Engineer: The target is a bacterial NAD(P)(+) transhydrogenase (Si-specific), with this sequence: MSYVGATEVELTKSSIPYEVGVARYRELARGQIAGDSYGMLKLLVSTEDLKLLGVHIFGTSATEMVHIGQAVMGCGGSVEYLVDAVFNYPTFSEAYKNAALDVMNKMRALNQFRR

The starting binder is a 78-residue minibinder: SPNMVFNEKERRVVAAYERAFADEFDSEEDLDALIDAFRELVPGASENEAISYIMEGHEHYMAEGTIDAFMRVIRRAQ

This is the structural model for those sequences.
Amino acid sequence: MSYVGATEVELTKSSIPYEVGVARYRELARGQIAGDSYGMLKLLVSTEDLKLLGVHIFGTSATEMVHIGQAVMGCGGSVEYLVDAVFNYPTFSEAYKNAALDVMNKMRALNQFRR
Amino acid sequence: SPNMVFNEKERRVVAAYERAFADEFDSEEDLDALIDAFRELVPGASENEAISYIMEGHEHYMAEGTIDAFMRVIRRAQ
Repeated sequence: MSYVGATEVELTKSSIPYEVGVARYRELARGQIAGDSYGMLKLLVSTEDLKLLGVHIFGTSATEMVHIGQAVMGCGGSVEYLVDAVFNYPTFSEAYKNAALDVMNKMRALNQFRR
Repeated sequence: SPNMVFNEKERRVVAAYERAFADEFDSEEDLDALIDAFRELVPGASENEAISYIMEGHEHYMAEGTIDAFMRVIRRAQ
């Protein structure tokens, strides 16, 4: 298990408004080396500017997967980049995209009440 | 000395969390069992809702060092 960036506890204490997106990931087993990957991924995203604030991962490959989120945060990237991005690791790409879409679905629901 | 008393479904969530944590969440079977235990405690919860509460509860466990901290978060879902 691994994380980069903020925790929910930290964001709440700092009164930073955020939204949570999560995804389960599974990779078809091909052997014990490099191929077996499963777990859970959580994104914390600013509702003010959509910037990625944190990535938390339970499961196998967490250390490798979390580096994608670390790079996006380091460049000031938003959750919208993760919705559209394609990585050469299909399981990791799908996990980040699905969690990012979970954030965007929640954000759209809020906008329906605004308009 | 803990202050919280857990009912049967809550004890199953605690046991599943402790098993999943003991293997550093690297077991697909233990992650599945934990999600299932949560969804038994909170009927109608989606898989994503279960994952969200479990991962937040773990943050509180790591910060405070108690299962009560984890379960305080889980109870918010009820």

Where do they meet?

Analyst: Every structure and outcome here is a computed prediction, and none comes from an assay. The target offers strands carrying hydrophobic Val22, Met40 and Phe58 alongside positively charged Arg24, Arg26 and Lys42, with Glu8 and Val9 on a nearby helix. The binder meets them with its second and third helices and the loop before the second.

Engineer: What happens with binder Asp26 to Glu? That loop residue makes a backbone hydrogen bond to target Tyr38.

Analyst: It ranks better and becomes the best design so far. Glu26 trades that bond for packing on target Gly59 and Thr60, probably because its longer side chain can reach that loop.

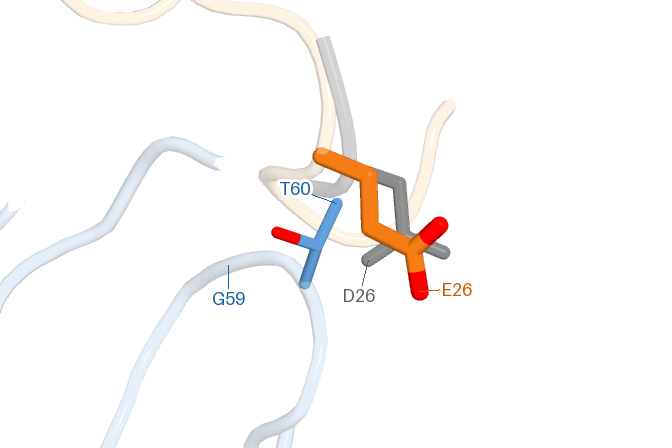
Asp26 to Glu near target Gly59 and Thr60, with the old side chain gray, the new one orange and target residues blue. Only one of the repeated predictions is pictured each time, with dashes for its possible hydrogen bonds; some don't hold up in repeat predictions, and the text doesn't count them.

Engineer: What about Met55 to Phe with Glu56 to Tyr, in the third helix? Met55 lies against target Met40, Lys42, His56 and Phe58, and Glu56 against the like-charged target Glu8.

Analyst: The predicted effect is strongly negative. No reliable binding arrangement emerges, so there are no contacts to tell the two substitutions apart.

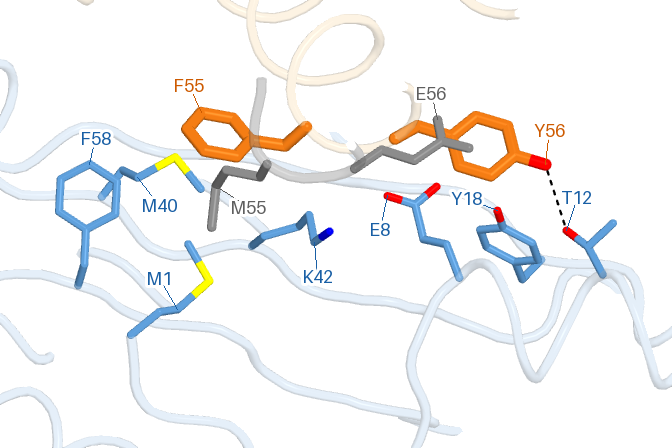
Met55 to Phe and Glu56 to Tyr, with target Glu8, Met40, Lys42 and Phe58.

Engineer: Suppose Met55 to Phe comes with Glu28 to Asp. Glu28, in the second helix, forms a salt bridge with target Arg26 and rests on target Tyr38.

Analyst: That ranks far worse than the best design so far. Asp28 pairs with target Arg24 and Arg26, while Phe55 keeps the methionine's partners and adds target Leu41. These plausible contacts don't explain the drop.

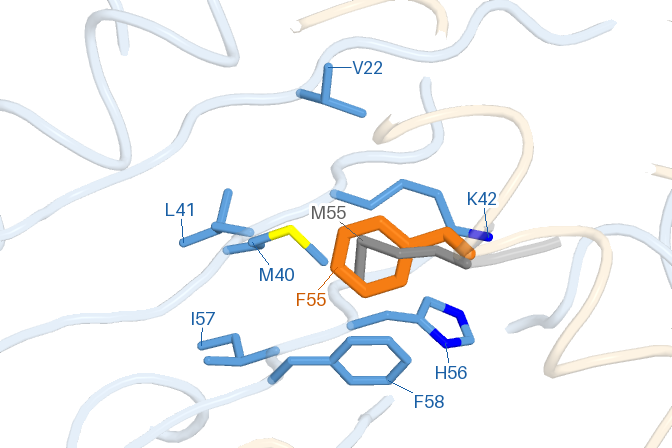
Met55 to Phe among target Met40, Leu41, Lys42, His56 and Phe58.

Engineer: And Ser52 to Asp? This third-helix serine only grazes target Val20 and Val22.

Analyst: It is expected to hurt badly, and the binder has no dependable placement. A carboxylate beside two valines would likely lose water without gaining a partner.

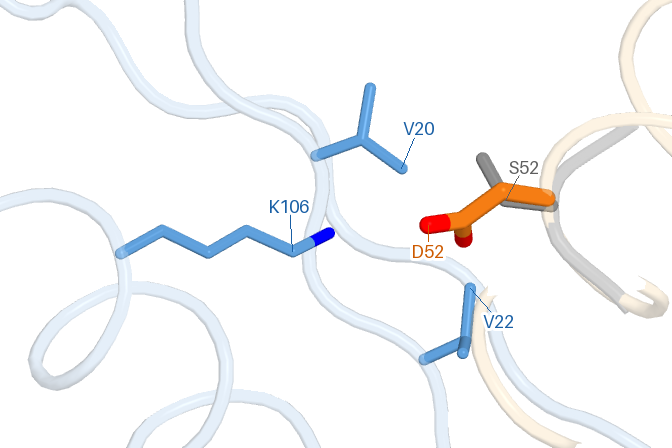
Ser52 to Asp, overlaid on the earlier pose, near target Val20, Val22 and Lys106.

Engineer: How do binder Glu8 to Ala, Met55 to Phe and Ala63 to Glu fare? Of these, only Met55 steadily touches the target, around its Met40 and Phe58.

Analyst: The variant ranks much worse. Ala8 stays off the interface, Glu63 just brushes target Val9, and Phe55 adds target Leu41 and Ile57. Broader contact doesn't ensure a better prediction, and the cause is unclear.

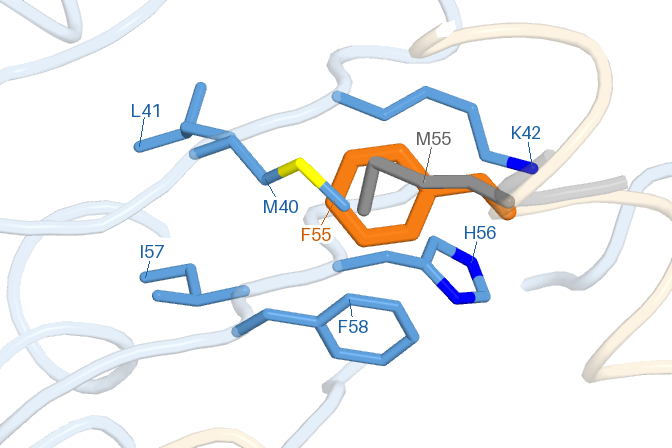
Met55 to Phe with target Met40, Leu41, Lys42, His56, Ile57 and Phe58.

Engineer: Take Glu28 to Asp, Met55 to Phe and Ala63 to Glu together. Glu28 pairs with target Arg26, Met55 sits by target Met40, and Ala63 has no steady partner.

Analyst: Again the predicted effect is strongly negative. Asp28 pairs with target Arg24 instead, Glu63 with target Lys13, and Phe55 loses target His56. Binder Asn48 gains a hydrogen bond to target Asp102, but binder Phe25 loses its backbone bond to target Gly59, and binder Ile51 leaves target Met40. The binder seems to shift, perhaps at the cost of central packing.

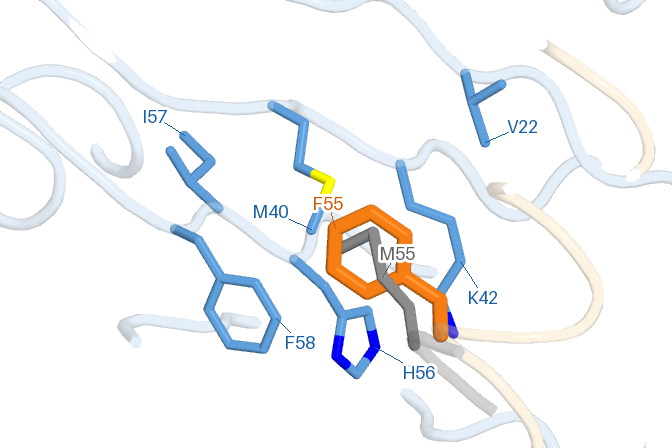
Met55 to Phe near target Val22, Met40, Lys42 and Phe58.

Engineer: What of Glu26 to Trp, Glu28 to Thr and Leu31 to Asp? In order, they now touch target Gly59 and Thr60, Arg26 and Tyr38, and Met40.

Analyst: Together they rank far worse, with no trustworthy pose. Losing a salt bridge and putting charge against target Met40 could both cost, though neither is isolated.

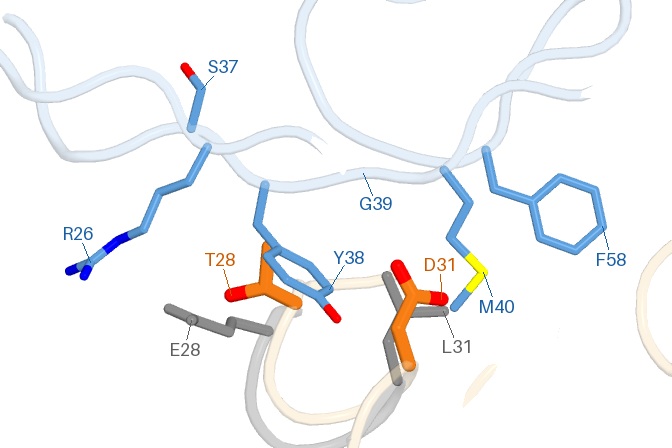
Leu31 to Asp and Glu28 to Thr, overlaid on the earlier pose, near target Arg26, Tyr38 and Met40.

Engineer: Consider Asp32 to Glu, Met55 to Leu and Glu59 to Leu. Asp32 pairs with target Arg24, and Met55 lies by target Met40. Glu59 bridges to target Lys42 and hydrogen-bonds to the backbone of target Glu8 and Val9.

Analyst: These are expected to hurt greatly, and the placement becomes uncertain. Leucine cannot supply Glu59's polar bonds, which may be part of the reason.

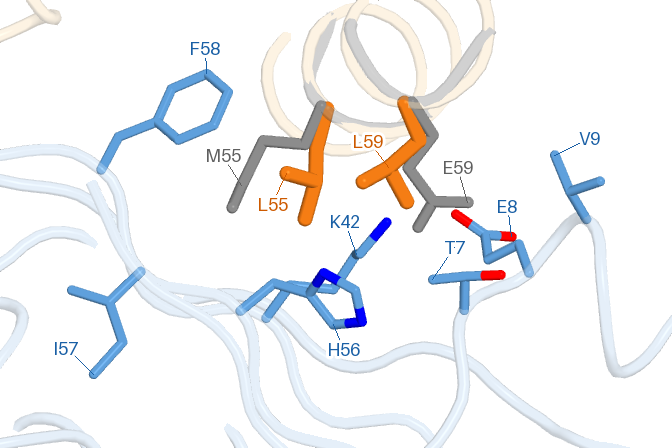
Glu59 to Leu and Met55 to Leu, overlaid on the earlier pose, near target Glu8, Val9, Lys42 and Phe58.

Engineer: And Met55 to Trp, His58 to Arg and Glu59 to Tyr? His58 rests on target Met1 and Phe58, while the other two flank target Lys42.

Analyst: The ranking falls steeply, and no convincing complex forms. Larger side chains may crowd this face, and the salt bridge to target Lys42 is no longer possible.

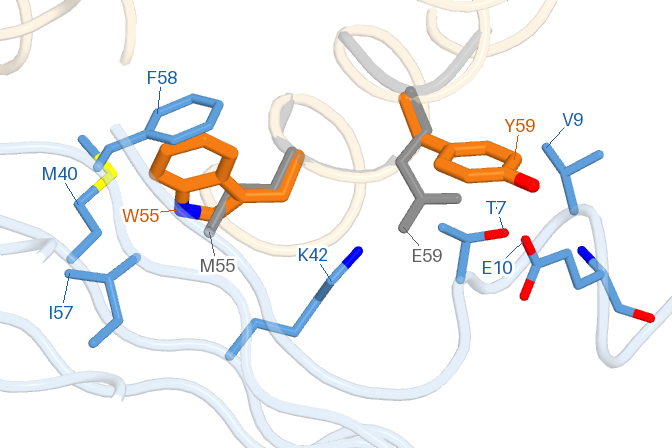
Met55 to Trp and Glu59 to Tyr, overlaid on the earlier pose, near target Val9, Met40, Lys42 and Phe58.

Engineer: What about Phe21 to Tyr, Met55 to Asn and Glu56 to Asp? First-helix Phe21 skims target Met1, Met55 covers target Met40 and Phe58, and Glu56 meets target Glu8.

Analyst: This variant ranks far worse and lacks a reliable pose. Polar asparagine probably suits that hydrophobic patch poorly, and aspartate keeps the like charge, but their shares can't be separated.

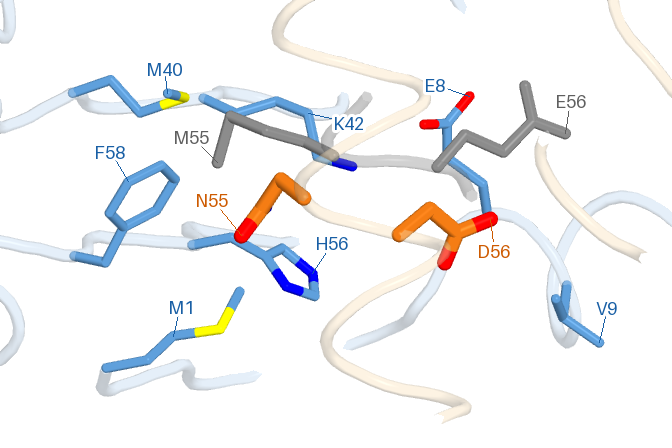
Met55 to Asn and Glu56 to Asp, with target Glu8, Met40, Lys42 and Phe58.

Engineer: How about Glu59 to Asn, His60 to Phe and Met62 to Trp? Glu59 bonds to target Glu8, Val9 and Lys42, His60 leans on target Val9, and Met62 has no lasting contact.

Analyst: The predicted effect is heavily negative, with the binder's position unresolved. Asparagine is shorter and uncharged, so Glu59's bonds are again a suspect, though its replacements always come with other changes.

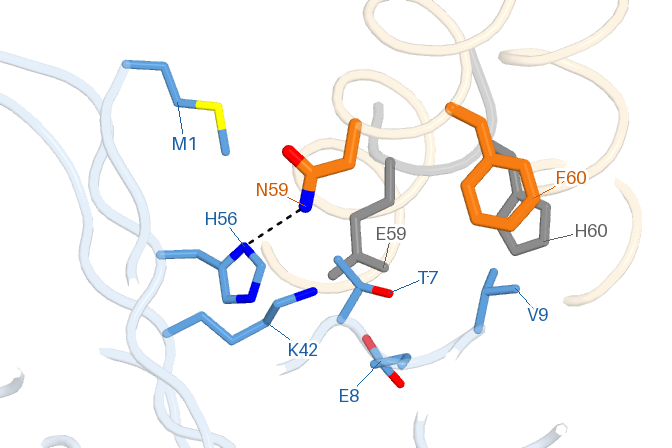
Glu59 to Asn and His60 to Phe, near target Glu8, Val9 and Lys42.

Engineer: And Glu26 to Gln with Leu31 to Tyr? Glu26 lies on target Gly59 and Thr60, and Leu31 on target Met40.

Analyst: They are expected to hurt considerably. Gln26 makes a backbone bond to target Tyr38, and Tyr31 spreads over target Tyr38, Gly39 and Met40. The bulkier ring may displace the binder's loop, whose Phe25 loses its bond to target Gly59, though either substitution could be responsible.

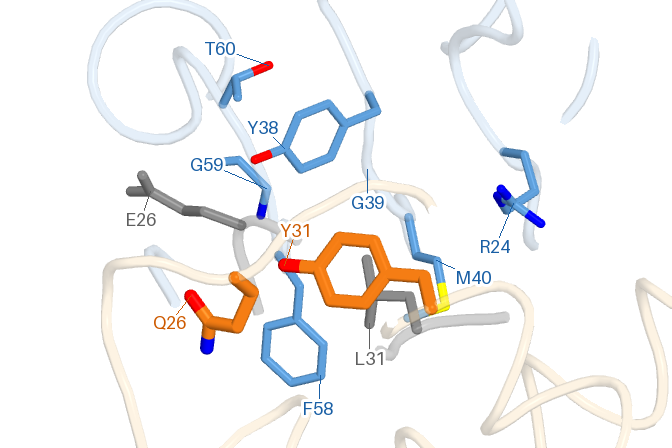
Leu31 to Tyr and Glu26 to Gln, with target Tyr38, Gly39, Met40, Gly59 and Thr60.

Engineer: What if Glu28 to Asp is paired with Glu56 to Tyr? Glu28 touches target Arg26 and Tyr38, and Glu56 faces target Glu8.

Analyst: The pair ranks better, so both join Glu26 in the best design so far. Asp28 bridges to target Arg24 and Arg26 and adds a backbone hydrogen bond to that Arg24. Tyr56 packs on target Glu8 without the charge repulsion. Either could contribute, and the gain comes despite binder Phe25 losing its bond to target Gly59.

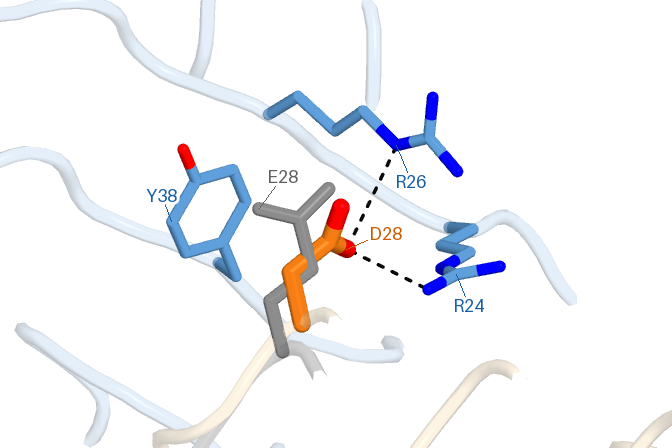
Glu28 to Asp with target Arg24, Arg26 and Tyr38.

Engineer: From that design, what does Ile35 to Val do? This second-helix residue rests on target Arg24.

Analyst: Its predicted effect is negative. Valine, a carbon shorter, hardly reaches target Arg24 or Met40, which suggests looser packing.

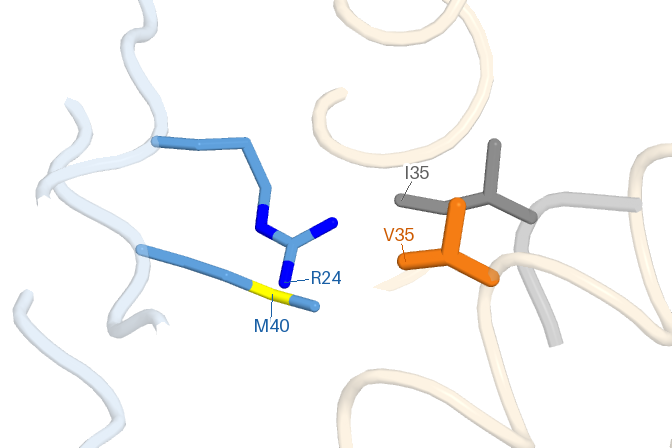
Ile35 to Val beside target Arg24 and Met40.

Engineer: And Asp32 to Gln? Asp32 now forms salt bridges with target Arg24 and Arg26.

Analyst: That ranks worse. Gln32 only hydrogen-bonds to target Arg24, and binder Asp28 loses its bridge to target Arg26. A neutral amide apparently serves these arginines less well than an acid.

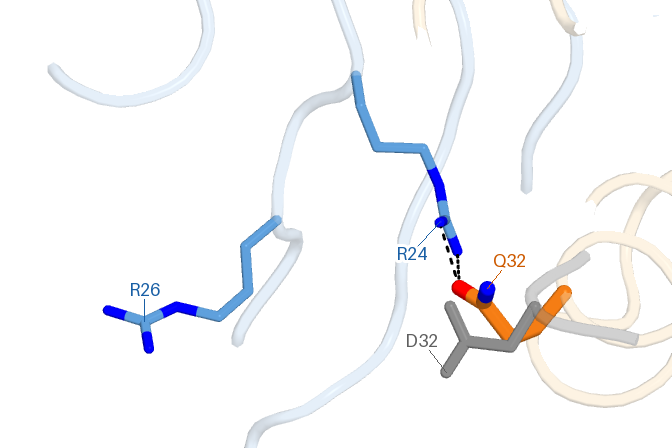
Asp32 to Gln with target Arg24 and Arg26.

Engineer: What about Asp28 to Phe? Asp28 engages those same target arginines and target Tyr38.

Analyst: It is expected to hurt severely. The ring lies on target Tyr38, Phe58 and Gly59, while binder Glu26 leaves the target's loop. The new packing seemingly cannot repay the lost salt bridges.

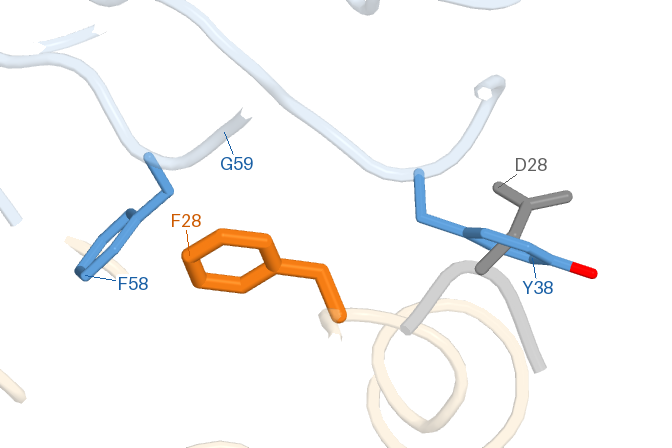
Asp28 to Phe, with the old binder overlaid on the new pose, near target Tyr38, Phe58 and Gly59.

Engineer: And His60 to Tyr, where the histidine leans on target Val9?

Analyst: The variant ranks worse. Tyr60 also lies on target Val9, so the contacts leave this unexplained.

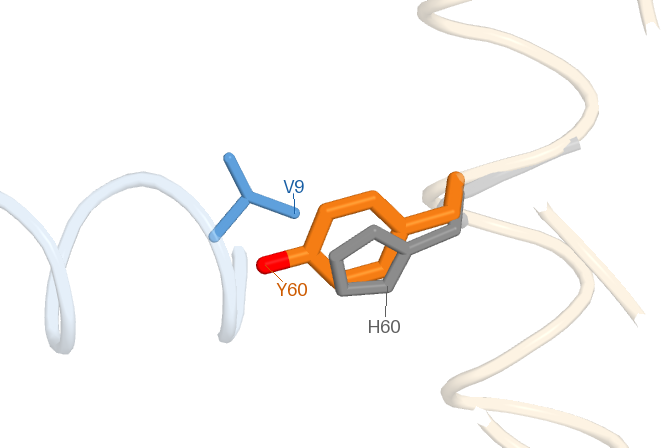
His60 to Tyr beside target Val9.

Engineer: How do Phe21 to Arg, Met55 to Phe and Ala63 to Glu fare? Phe21 now touches target Met1, and Met55 target Met40, Leu41, Lys42, His56 and Phe58. Ala63 has no steady contact.

Analyst: They are expected to help, and all are kept. Arg21 has no stable partner, Phe55 adds target Ile57, and Glu63 grazes target Val9. Binder Glu24, Phe25 and Glu26 gain backbone bonds to target Met1, Gly59 and Tyr38 respectively, though binder Ile35 and Glu47 lose interactions with target Arg24. The loop may settle better, but no substitution earns the credit alone. Every earlier Phe55 variant ranks far worse, so its value appears to depend on the surrounding sequence.

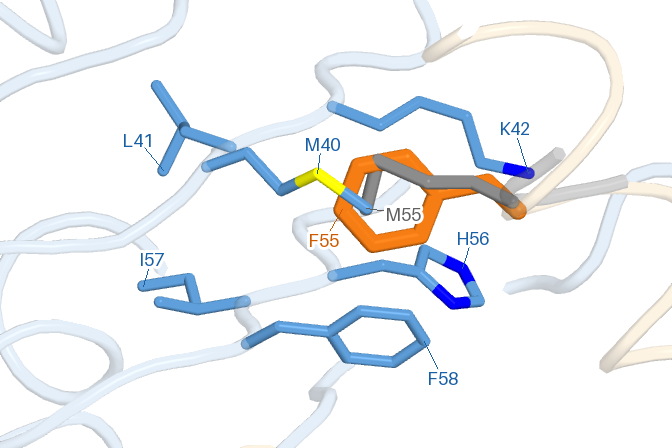
Met55 to Phe against target Met40, Leu41, Lys42, His56, Ile57 and Phe58.

Engineer: Which design is best overall?

Analyst: That one, carrying Arg21, Glu26, Asp28, Phe55, Tyr56 and Glu63. It ranks far better than the start, and its interface is predicted with confidence: SPNMVFNEKERRVVAAYERARADEFESDEDLDALIDAFRELVPGASENEAISYIFYGHEHYMEEGTIDAFMRVIRRAQ

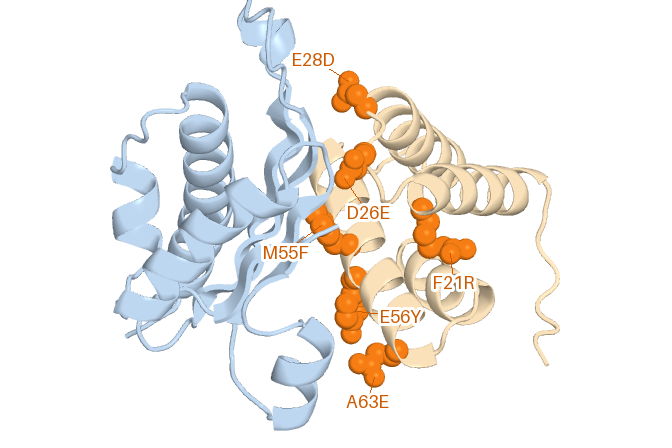
The whole final complex, with the target pale blue, the binder pale orange and side chains that differ from the start as orange spheres.

Engineer: So what does this target want from a binder?

Analyst: The predictions favor acids at binder positions 28 and 32, facing target Arg24 and Arg26, and glutamate at 26 in a loop that makes backbone bonds to the target. Hydrophobic binder Leu31, Ile51 and residue 55 cover target Met40, with methionine at 55 or, in the final combination, phenylalanine. Binder Glu59 appears worth keeping for target Lys42 and the backbone of target Glu8 and Val9, and tyrosine at 56 is favored alongside Asp28. In the binder, the predictions argue against an acid at 52, neutral replacements at 28 or 32, shortening Ile35 and enlarging His60.